# Mutational Analysis of a Nanobody Interface on a PRC-Barrel Domain Protein

## The covered surface and the starting binder

The binder covers a surface of mixed character. At its centre lies a greasy patch formed by the target's Leu58, Leu68, Leu69 and Pro70. Around it run the exposed backbone of Ala23, Gly25 and Gly57, the acidic Asp59, and the basic Arg66 and Lys75. The target is a PRC-barrel domain-containing protein from *Rubrobacter xylanophilus*, and the binder is a nanobody. Both the structures and the changes in binding described here were computed by a model that judges predicted interfaces; none was measured. Numbering is sequential along each chain, not an antibody scheme.

Target sequence: MEEANHRPDNPYTEWEGYEVLDAAGEPLGRVERTVYDAPSGVLKYLCVGGRAVPAEGLDAEPDRRRVLLPHPAEKVRSAPPLEERPDGDFDRRVRRHYGLERPR

Starting nanobody, the first baseline: QVQLQESGGGLVQAGGSLRLSCTTSGLRSGGAVLSWFRQAPGEEREFVGAILWSSGSTDYADSVKGRFTISRDNAKNTFYLQMNSLKTEDTAVYYCAARSFGSSSSGTGETYWGQGTQVTVSS

The predicted pose of the binder on its target:
């Protein structure tokens, strides 16, 4: 099965398997996928427990193979499931869920 | 080794403001999750908000969003909870918490808690 942001040009595939910690510092799961926008060079999302997590606002510690989120587990577990081919409408839904909407 | 101490609690009328402080020692900067929780008598401890030490990114419980703000002062090893527009349902013991990674393996570490500071909001 092919995905929109195909993996060979995604430098963030290195992050698959990283442990993800929630706002309480508790293990939430592991990074299952990364969604990278090659044209802009921006990491858009992680997939954790099948759910989309915006890369905006996370702290990564590659030397420790982990990612830290400011979000509580319930917010992540209720987020939109990561779609196979995320588009602009999906991006808007994810950003609204996490309160990251731009003021424009 | 890692120690957290809250201060700034007290009695305040509804609609008022308070600022809590959490002074940390022994906590490595970079990669830490710093958070506030609260617990009213007979209730479970409730997430209030968090700030990531490196990026400064925050999130808040829906019940406090827009009223409470977390900030930090790197030079003082202190992070804050500014509480505005306080309501009687905000009455609780407030705890700061931090995740330390000094002994971590594969996403593990220890969460350290302060002793708590009482906030009482009277009507």

In the starting pose, CDR2 of the binder lay over the greasy patch and its polar rim, while CDR3 reached towards Gly25, Leu21 and Arg66 of the target.

## S55T

The S55T variant's affinity for the target was estimated to be far lower than that of the baseline, which was kept. Ser55, in the binder's CDR2, had bonded to the target's Asp59 through both its backbone and its side chain. With Thr55 the model settled on no reliable placement. Threonine keeps the hydroxyl, so its extra bulk was the likelier problem.

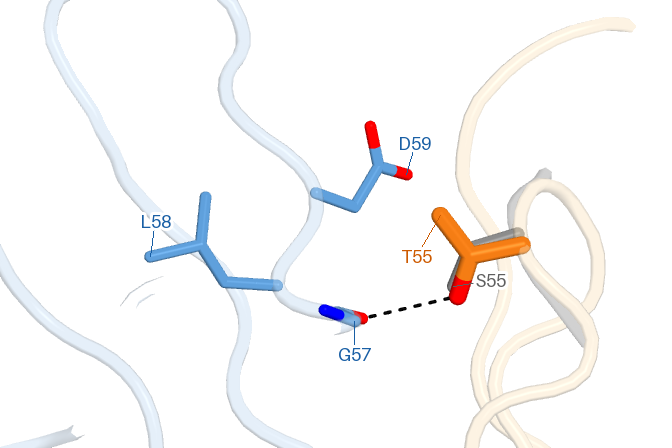
Close-up of S55T, with the old side chain in gray, the new one in orange and the target's Gly57, Leu58 and Asp59 in blue. Each close-up shows one of several predicted models, with close polar atoms joined by dashes; the text follows the consensus of the predictions, so the two can differ.

## T58V/G107V

The predicted outcome of T58V/G107V was a plain loss of binding to the target, and the baseline stood. Thr58 in CDR2 had only grazed the target's Pro70, and Val58 did the same. Gly107 in CDR3 had brushed Arg66 of the target, a contact that Val107 did not hold. These slight differences do not explain the loss, nor do they show which change was responsible.

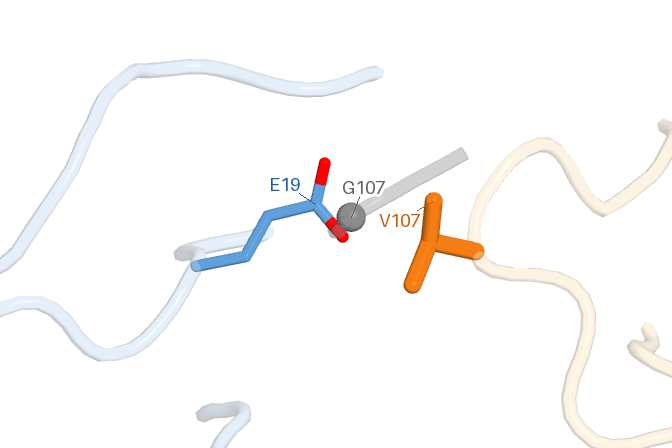
Close-up of G107V, with the old binder laid onto the new pose and the target's Glu19 drawn.

## L52G/R99I

Honestly, the L52G/R99I mutant looked like a large step backward in the predictions, and it was not adopted. Leu52 in CDR2 had filled the greasy patch, touching the target's Leu58, Asp59, Leu68, Leu69 and Pro70. Arg99 in CDR3 had used its side chain to bond to the backbone of Gly25. The mutant gave no trustworthy pose. Glycine has no side chain to cover the patch and isoleucine cannot hydrogen-bond through its side chain, so either change could have done harm; the pair does not separate them.

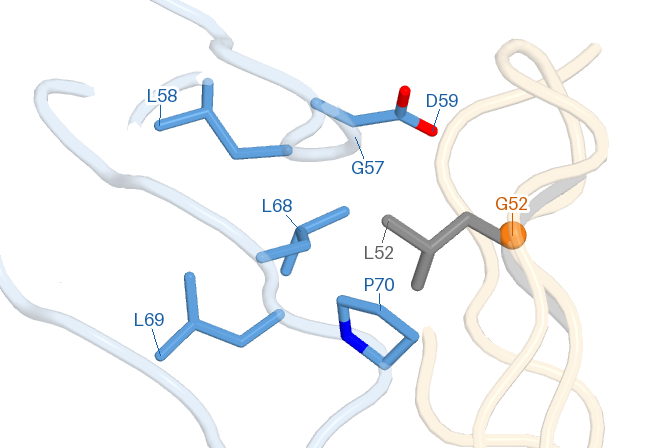
Close-up of L52G, with the variant laid onto the earlier design's pose and the target's Gly57, Leu58, Asp59, Leu68, Leu69 and Pro70 drawn.

## T58I

The T58I variant showed poorer predicted binding, so the baseline was unchanged. Ile58, like Thr58 before it, made only marginal contact with the target's Pro70. Elsewhere, the binder's Thr111 gained a hydrogen bond to Glu26 of the target, while the binder's Asp59 lost its packing against Lys75. These mixed shifts do not clearly account for the result.

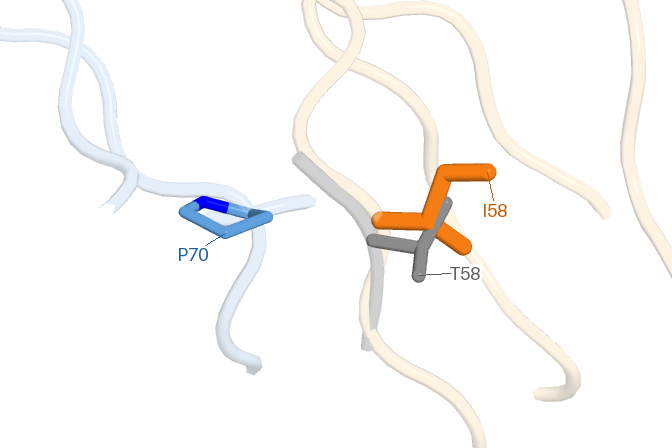
Close-up of T58I, with the target's Pro70 drawn.

## R99T

The R99T variant's affinity for the target was estimated to be far lower than that of the baseline, which was retained. This change tested Arg99 alone. The arginine had packed on the target's Gly25 and bonded to its backbone; with Thr99 the interface could not be placed with confidence. Threonine can still hydrogen-bond, but it is much shorter, and it probably could not span the same distance.

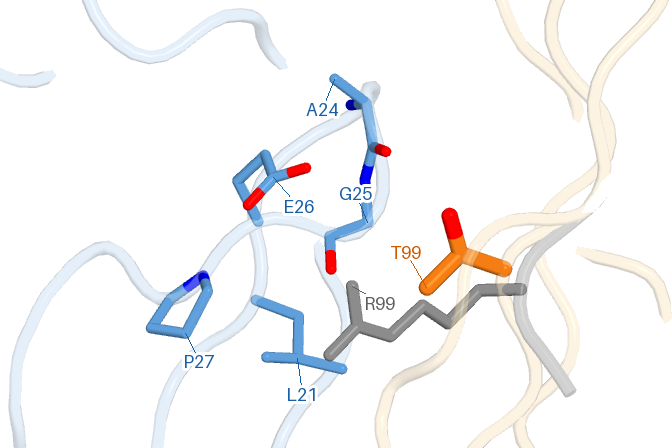
Close-up of R99T, with the variant laid onto the earlier design's pose and the target's Leu21, Ala24, Gly25, Glu26 and Pro27 drawn.

## S54T/S57Q

The predicted outcome of S54T/S57Q was a large loss of binding to the target, and the mutant was set aside. Both residues sit in CDR2. Ser54 had bonded to the target's Asp59 through its backbone, and Ser57 had packed on Gly57 of the target while its side chain bonded to that residue's backbone. Neither contact could be assigned reliably in the mutant. Both new side chains are larger, which may have crowded this close-fitting edge, but the two effects cannot be told apart.

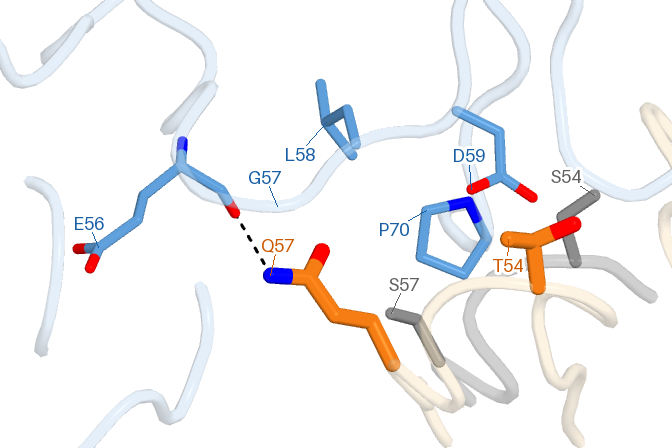
Close-up of S54T and S57Q, with the target's Glu56, Gly57, Leu58, Asp59 and Pro70 drawn.

## L52K

Honestly, the L52K mutant looked like a large step backward by the model's estimate, and the baseline carried on. The change put a charged side chain where Leu52 had covered the target's leucines and Pro70. No dependable pose resulted. Burying a positive charge against so greasy a patch is usually costly, which is a reasonable inference here.

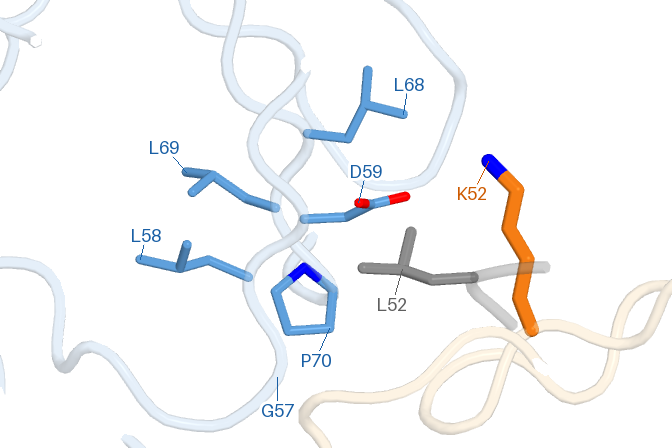
Close-up of L52K, with the target's Gly57, Leu58, Asp59, Leu68, Leu69 and Pro70 drawn.

## S106N

The S106N variant showed essentially unchanged predicted binding, and the baseline was left as it was. Ser106, in CDR3, had no lasting contact with the target, and neither did Asn106. A swap of one polar residue for another away from the interface would be expected to matter little.

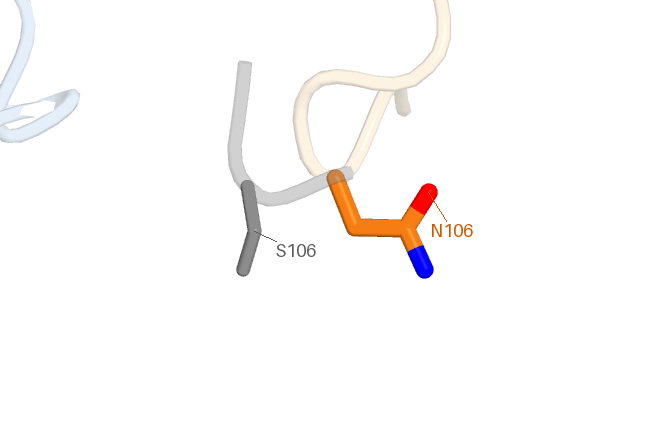
Close-up of S106N, with the old binder laid onto the new pose and no target residue near enough to be drawn.

## D59E

The D59E variant's affinity for the target was estimated to be far lower than that of the baseline, which was kept. The binder's Asp59, in CDR2, had formed a salt bridge with the target's Lys75, bonded to His71 and packed on Pro70. Glu59 yielded no convincing pose. The charge was the same, so the longer side chain was probably what fitted poorly.

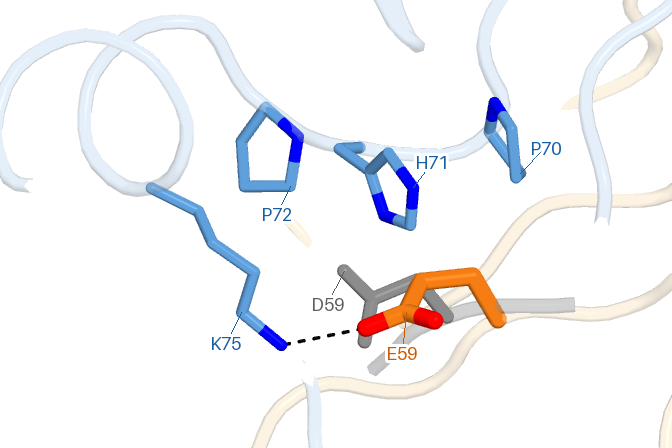
Close-up of D59E, with the target's Pro70, His71, Pro72 and Lys75 drawn.

## F101D

The predicted outcome of F101D was a large gain in binding to the target, and the mutant became the new baseline. Phe101, in CDR3, had packed on the target's Leu21 and Arg66. Asp101 gave up that packing and formed a salt bridge with Arg64 of the target. The binder's Arg99 now packed on Leu21 as well, although it also lay near the like-charged Arg66. An acid facing a basic part of the target is a plausible source of the gain.

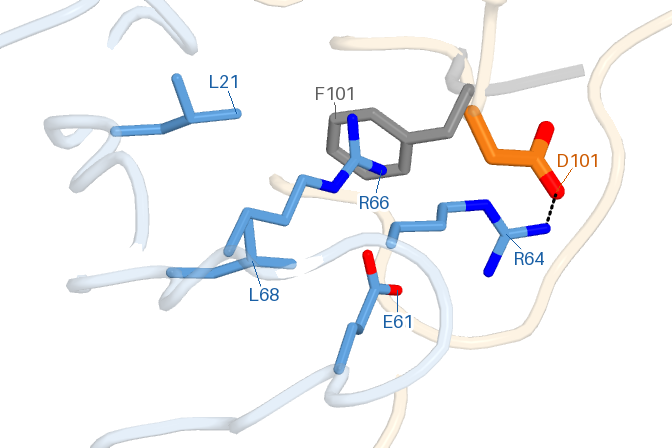
Close-up of F101D, with the target's Leu21, Glu61, Arg64, Arg66 and Leu68 drawn.

## S35L

Honestly, the S35L mutant looked like a large step backward in the computed comparison, and F101D remained the baseline. Ser35, in CDR1, had used its side chain to bond to the backbone of the target's Ala23. Leu35 held no steady contact, and the binder was placed differently. Leucine is bulkier and cannot make that bond, so either property may have disturbed the fit.

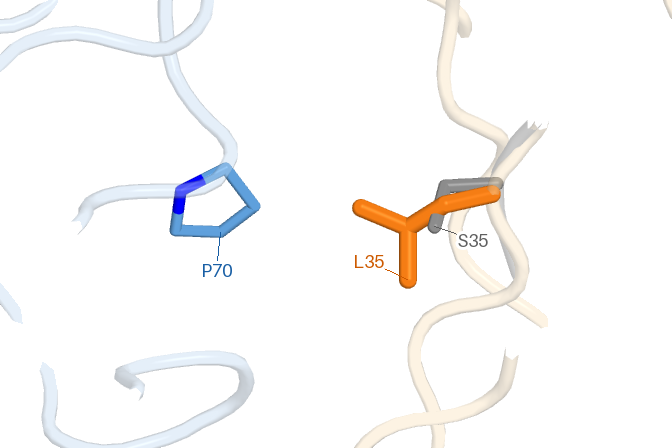
Close-up of S35L, with the old binder laid onto the new pose and the target's Pro70 drawn.

## L52R

The L52R variant showed much poorer predicted binding and was not carried forward. As with L52K, a positive charge replaced the leucine over the target's greasy patch, and again the model found no pose it could support. The same mismatch between charge and greasy surroundings probably applied.

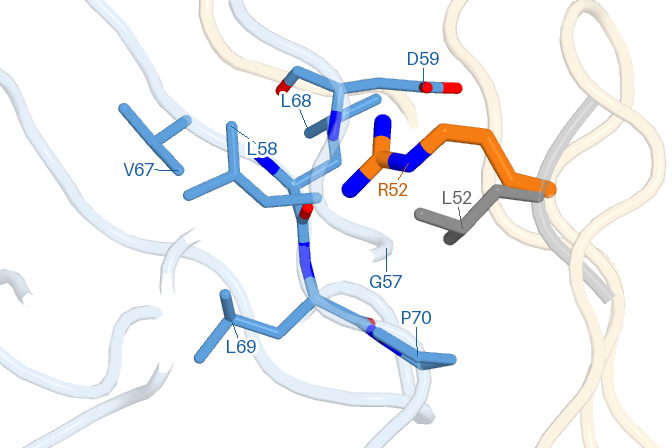
Close-up of L52R, with the variant laid onto the earlier design's pose and the target's Gly57, Leu58, Asp59, Val67, Leu68, Leu69 and Pro70 drawn.

## A50L/S57K

The A50L/S57K variant's affinity for the target was estimated to be far lower than that of the baseline, which stayed in place. Ala50, in CDR2, had packed on the target's Ala23 and Pro70, and Ser57 had bonded to the backbone of Gly57. In the mutant the binder moved to another site: Leu50 packed on Pro11 and Gly41, while Lys57 touched Pro11 and bonded to Thr13. The larger side chains may no longer have fitted the original surface, though the pair does not show which one displaced it.

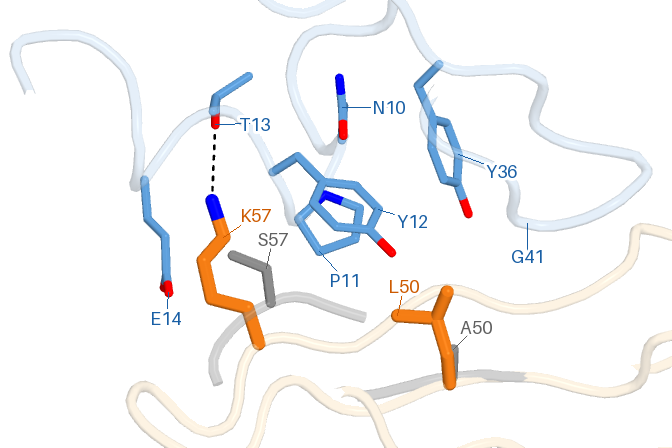
Close-up of A50L and S57K, with the old binder laid onto the new pose and the target's Asn10, Pro11, Tyr12, Thr13, Glu14, Tyr36 and Gly41 drawn.

## L52I

The predicted outcome of L52I was a large loss of binding to the target, and the baseline did not change. Ile52 packed only on the target's Gly57 and Pro70, losing the leucines that Leu52 had covered. The bonds from the binder's Ser54 and Ser55 to the target's Asp59 vanished too. Isoleucine is just as greasy as leucine, so side-chain shape appears to matter here as well.

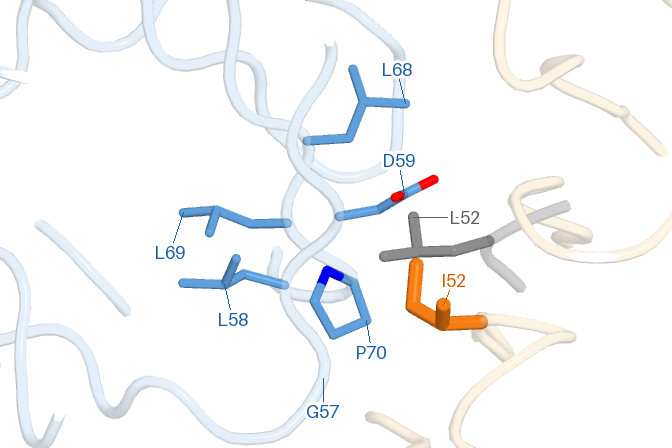
Close-up of L52I, with the target's Gly57, Leu58, Asp59, Leu68, Leu69 and Pro70 drawn.

## T111E

Honestly, the T111E mutant looked like a large step backward in the model's judgement, and it was dropped. Thr111, in CDR3, had bonded through its side chain to the backbone of the target's Ala24 and to Glu26. No firm pose emerged with Glu111. Repulsion between the new acid and the target's Glu26 is a likely contributor.

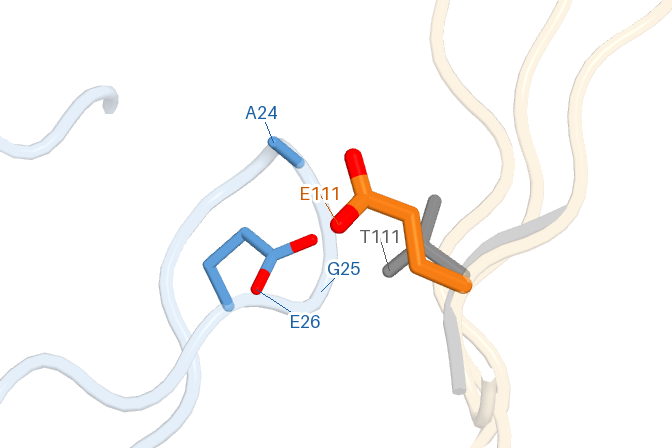
Close-up of T111E, with the variant laid onto the earlier design's pose and the target's Ala24, Gly25 and Glu26 drawn.

## G102S

The G102S variant showed better predicted binding and was taken up as the new baseline, alongside F101D. Residue 102 lies in CDR3, next to Asp101, yet neither Gly102 nor Ser102 had a steady contact with the target. The contacts therefore leave the gain unexplained.

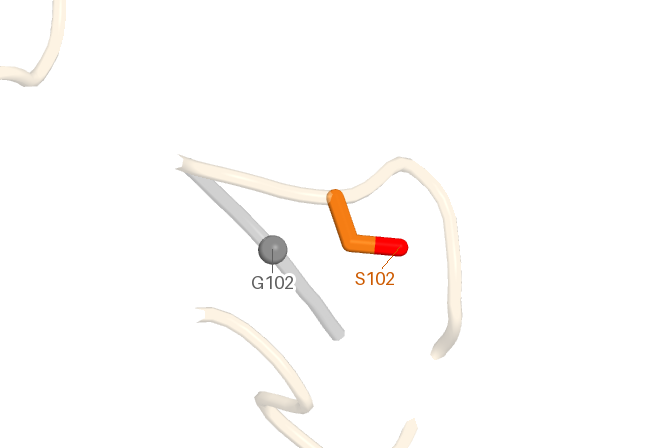
Close-up of G102S, with no target residue near enough to be drawn.

## S55D

The S55D variant's affinity for the target was estimated to be far lower than that of the baseline, which was retained. Ser55 had bonded twice to the target's Asp59, and Asp55 left the model without a credible pose. Here the new side chain brought a negative charge towards another, and repulsion probably counted against it.

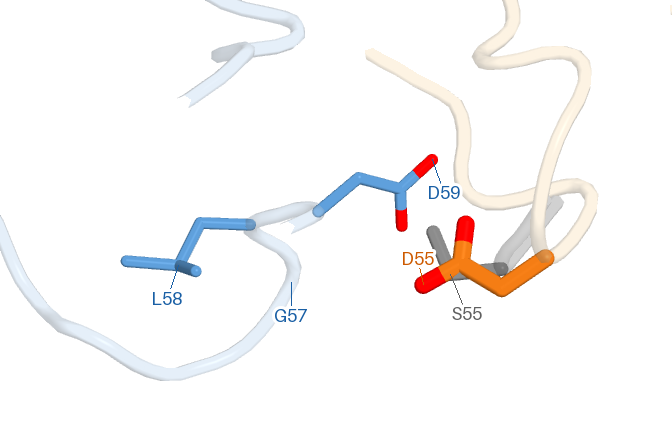
Close-up of S55D, with the variant laid onto the earlier design's pose and the target's Gly57, Leu58 and Asp59 drawn.

## G31P/S54L

The predicted outcome of G31P/S54L was a plain gain in binding to the target, and the mutant replaced the baseline. Gly31, in CDR1, had skimmed the target's Glu61, Arg66 and Leu68; Pro31 made no steady contact. Leu54, in CDR2, kept the backbone bond to the target's Asp59 and added packing against it. The binder's Thr111 exchanged its bond to Glu26 for one to the backbone of Gly25. The added packing may have helped, but the two changes were not separated.

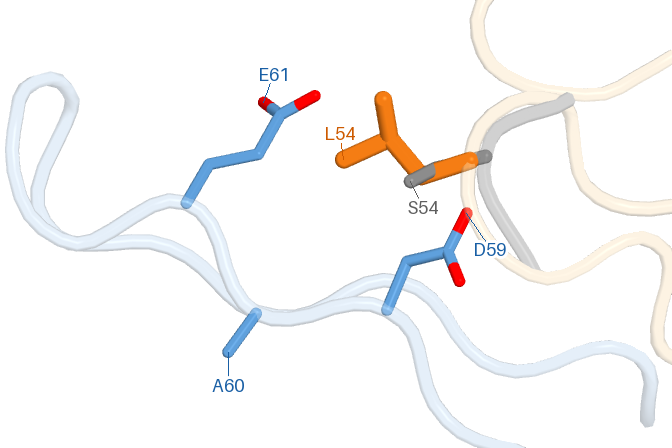
Close-up of S54L, with the target's Asp59, Ala60 and Glu61 drawn.

## The final design

The overall best was this last mutant, which combined F101D, G102S, G31P and S54L. Its predicted binding was far better than that of the starting nanobody, and its modelled interface was confident.

Final nanobody sequence: QVQLQESGGGLVQAGGSLRLSCTTSGLRSGPAVLSWFRQAPGEEREFVGAILWLSGSTDYADSVKGRFTISRDNAKNTFYLQMNSLKTEDTAVYYCAARSDSSSSSGTGETYWGQGTQVTVSS

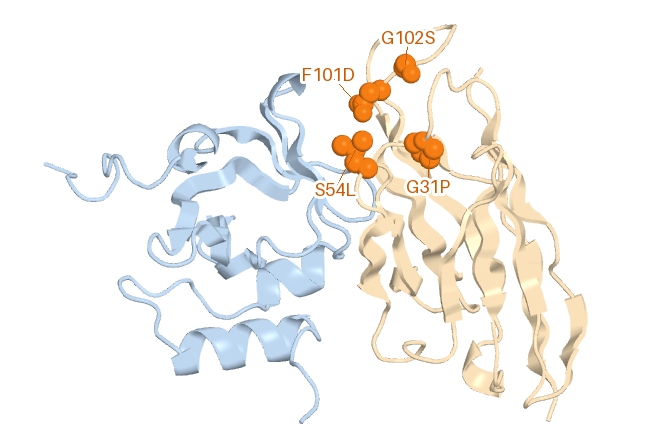
The whole final complex, with the target in pale blue, the binder in pale orange and the side chains that differ from the start shown as orange spheres.

## What this target wants from a binder

The predictions favoured a binder that set a leucine against the greasy patch and surrounded it with short, well-matched polar groups. Position 52 was the clearest case: leucine covered the target's Leu58, Leu68, Leu69 and Pro70, whereas lysine, arginine and even isoleucine were each predicted to be far worse.

Around that centre, small size and correct charge both mattered. Position 55 favoured serine facing the target's Asp59, with neither added bulk nor an acid. Position 59 favoured aspartate, not the longer glutamate, opposite Lys75 and His71. Position 35 favoured serine over leucine beside Ala23. Serine at 57 and alanine at 50 also looked preferable to larger residues, but those were tried only in pairs. Position 54 accepted leucine alongside G31P, while threonine there failed together with S57Q, so its needs remain uncertain.

In CDR3, position 99 favoured a long arginine reaching the backbone of Gly25, and position 111 favoured threonine, not glutamate, near Glu26. Position 101 favoured an acid, which in the final model bridged to both Arg64 and Arg66 of the target. Away from firm contact, isoleucine at 58 was predicted to be worse than threonine, asparagine at 106 made no real difference, and serine at 102 helped for reasons the contacts do not reveal. The predictions thus advise against charge over the greasy patch, acids beside the target's own acids, and extra bulk where the binder's small residues meet the target's backbone.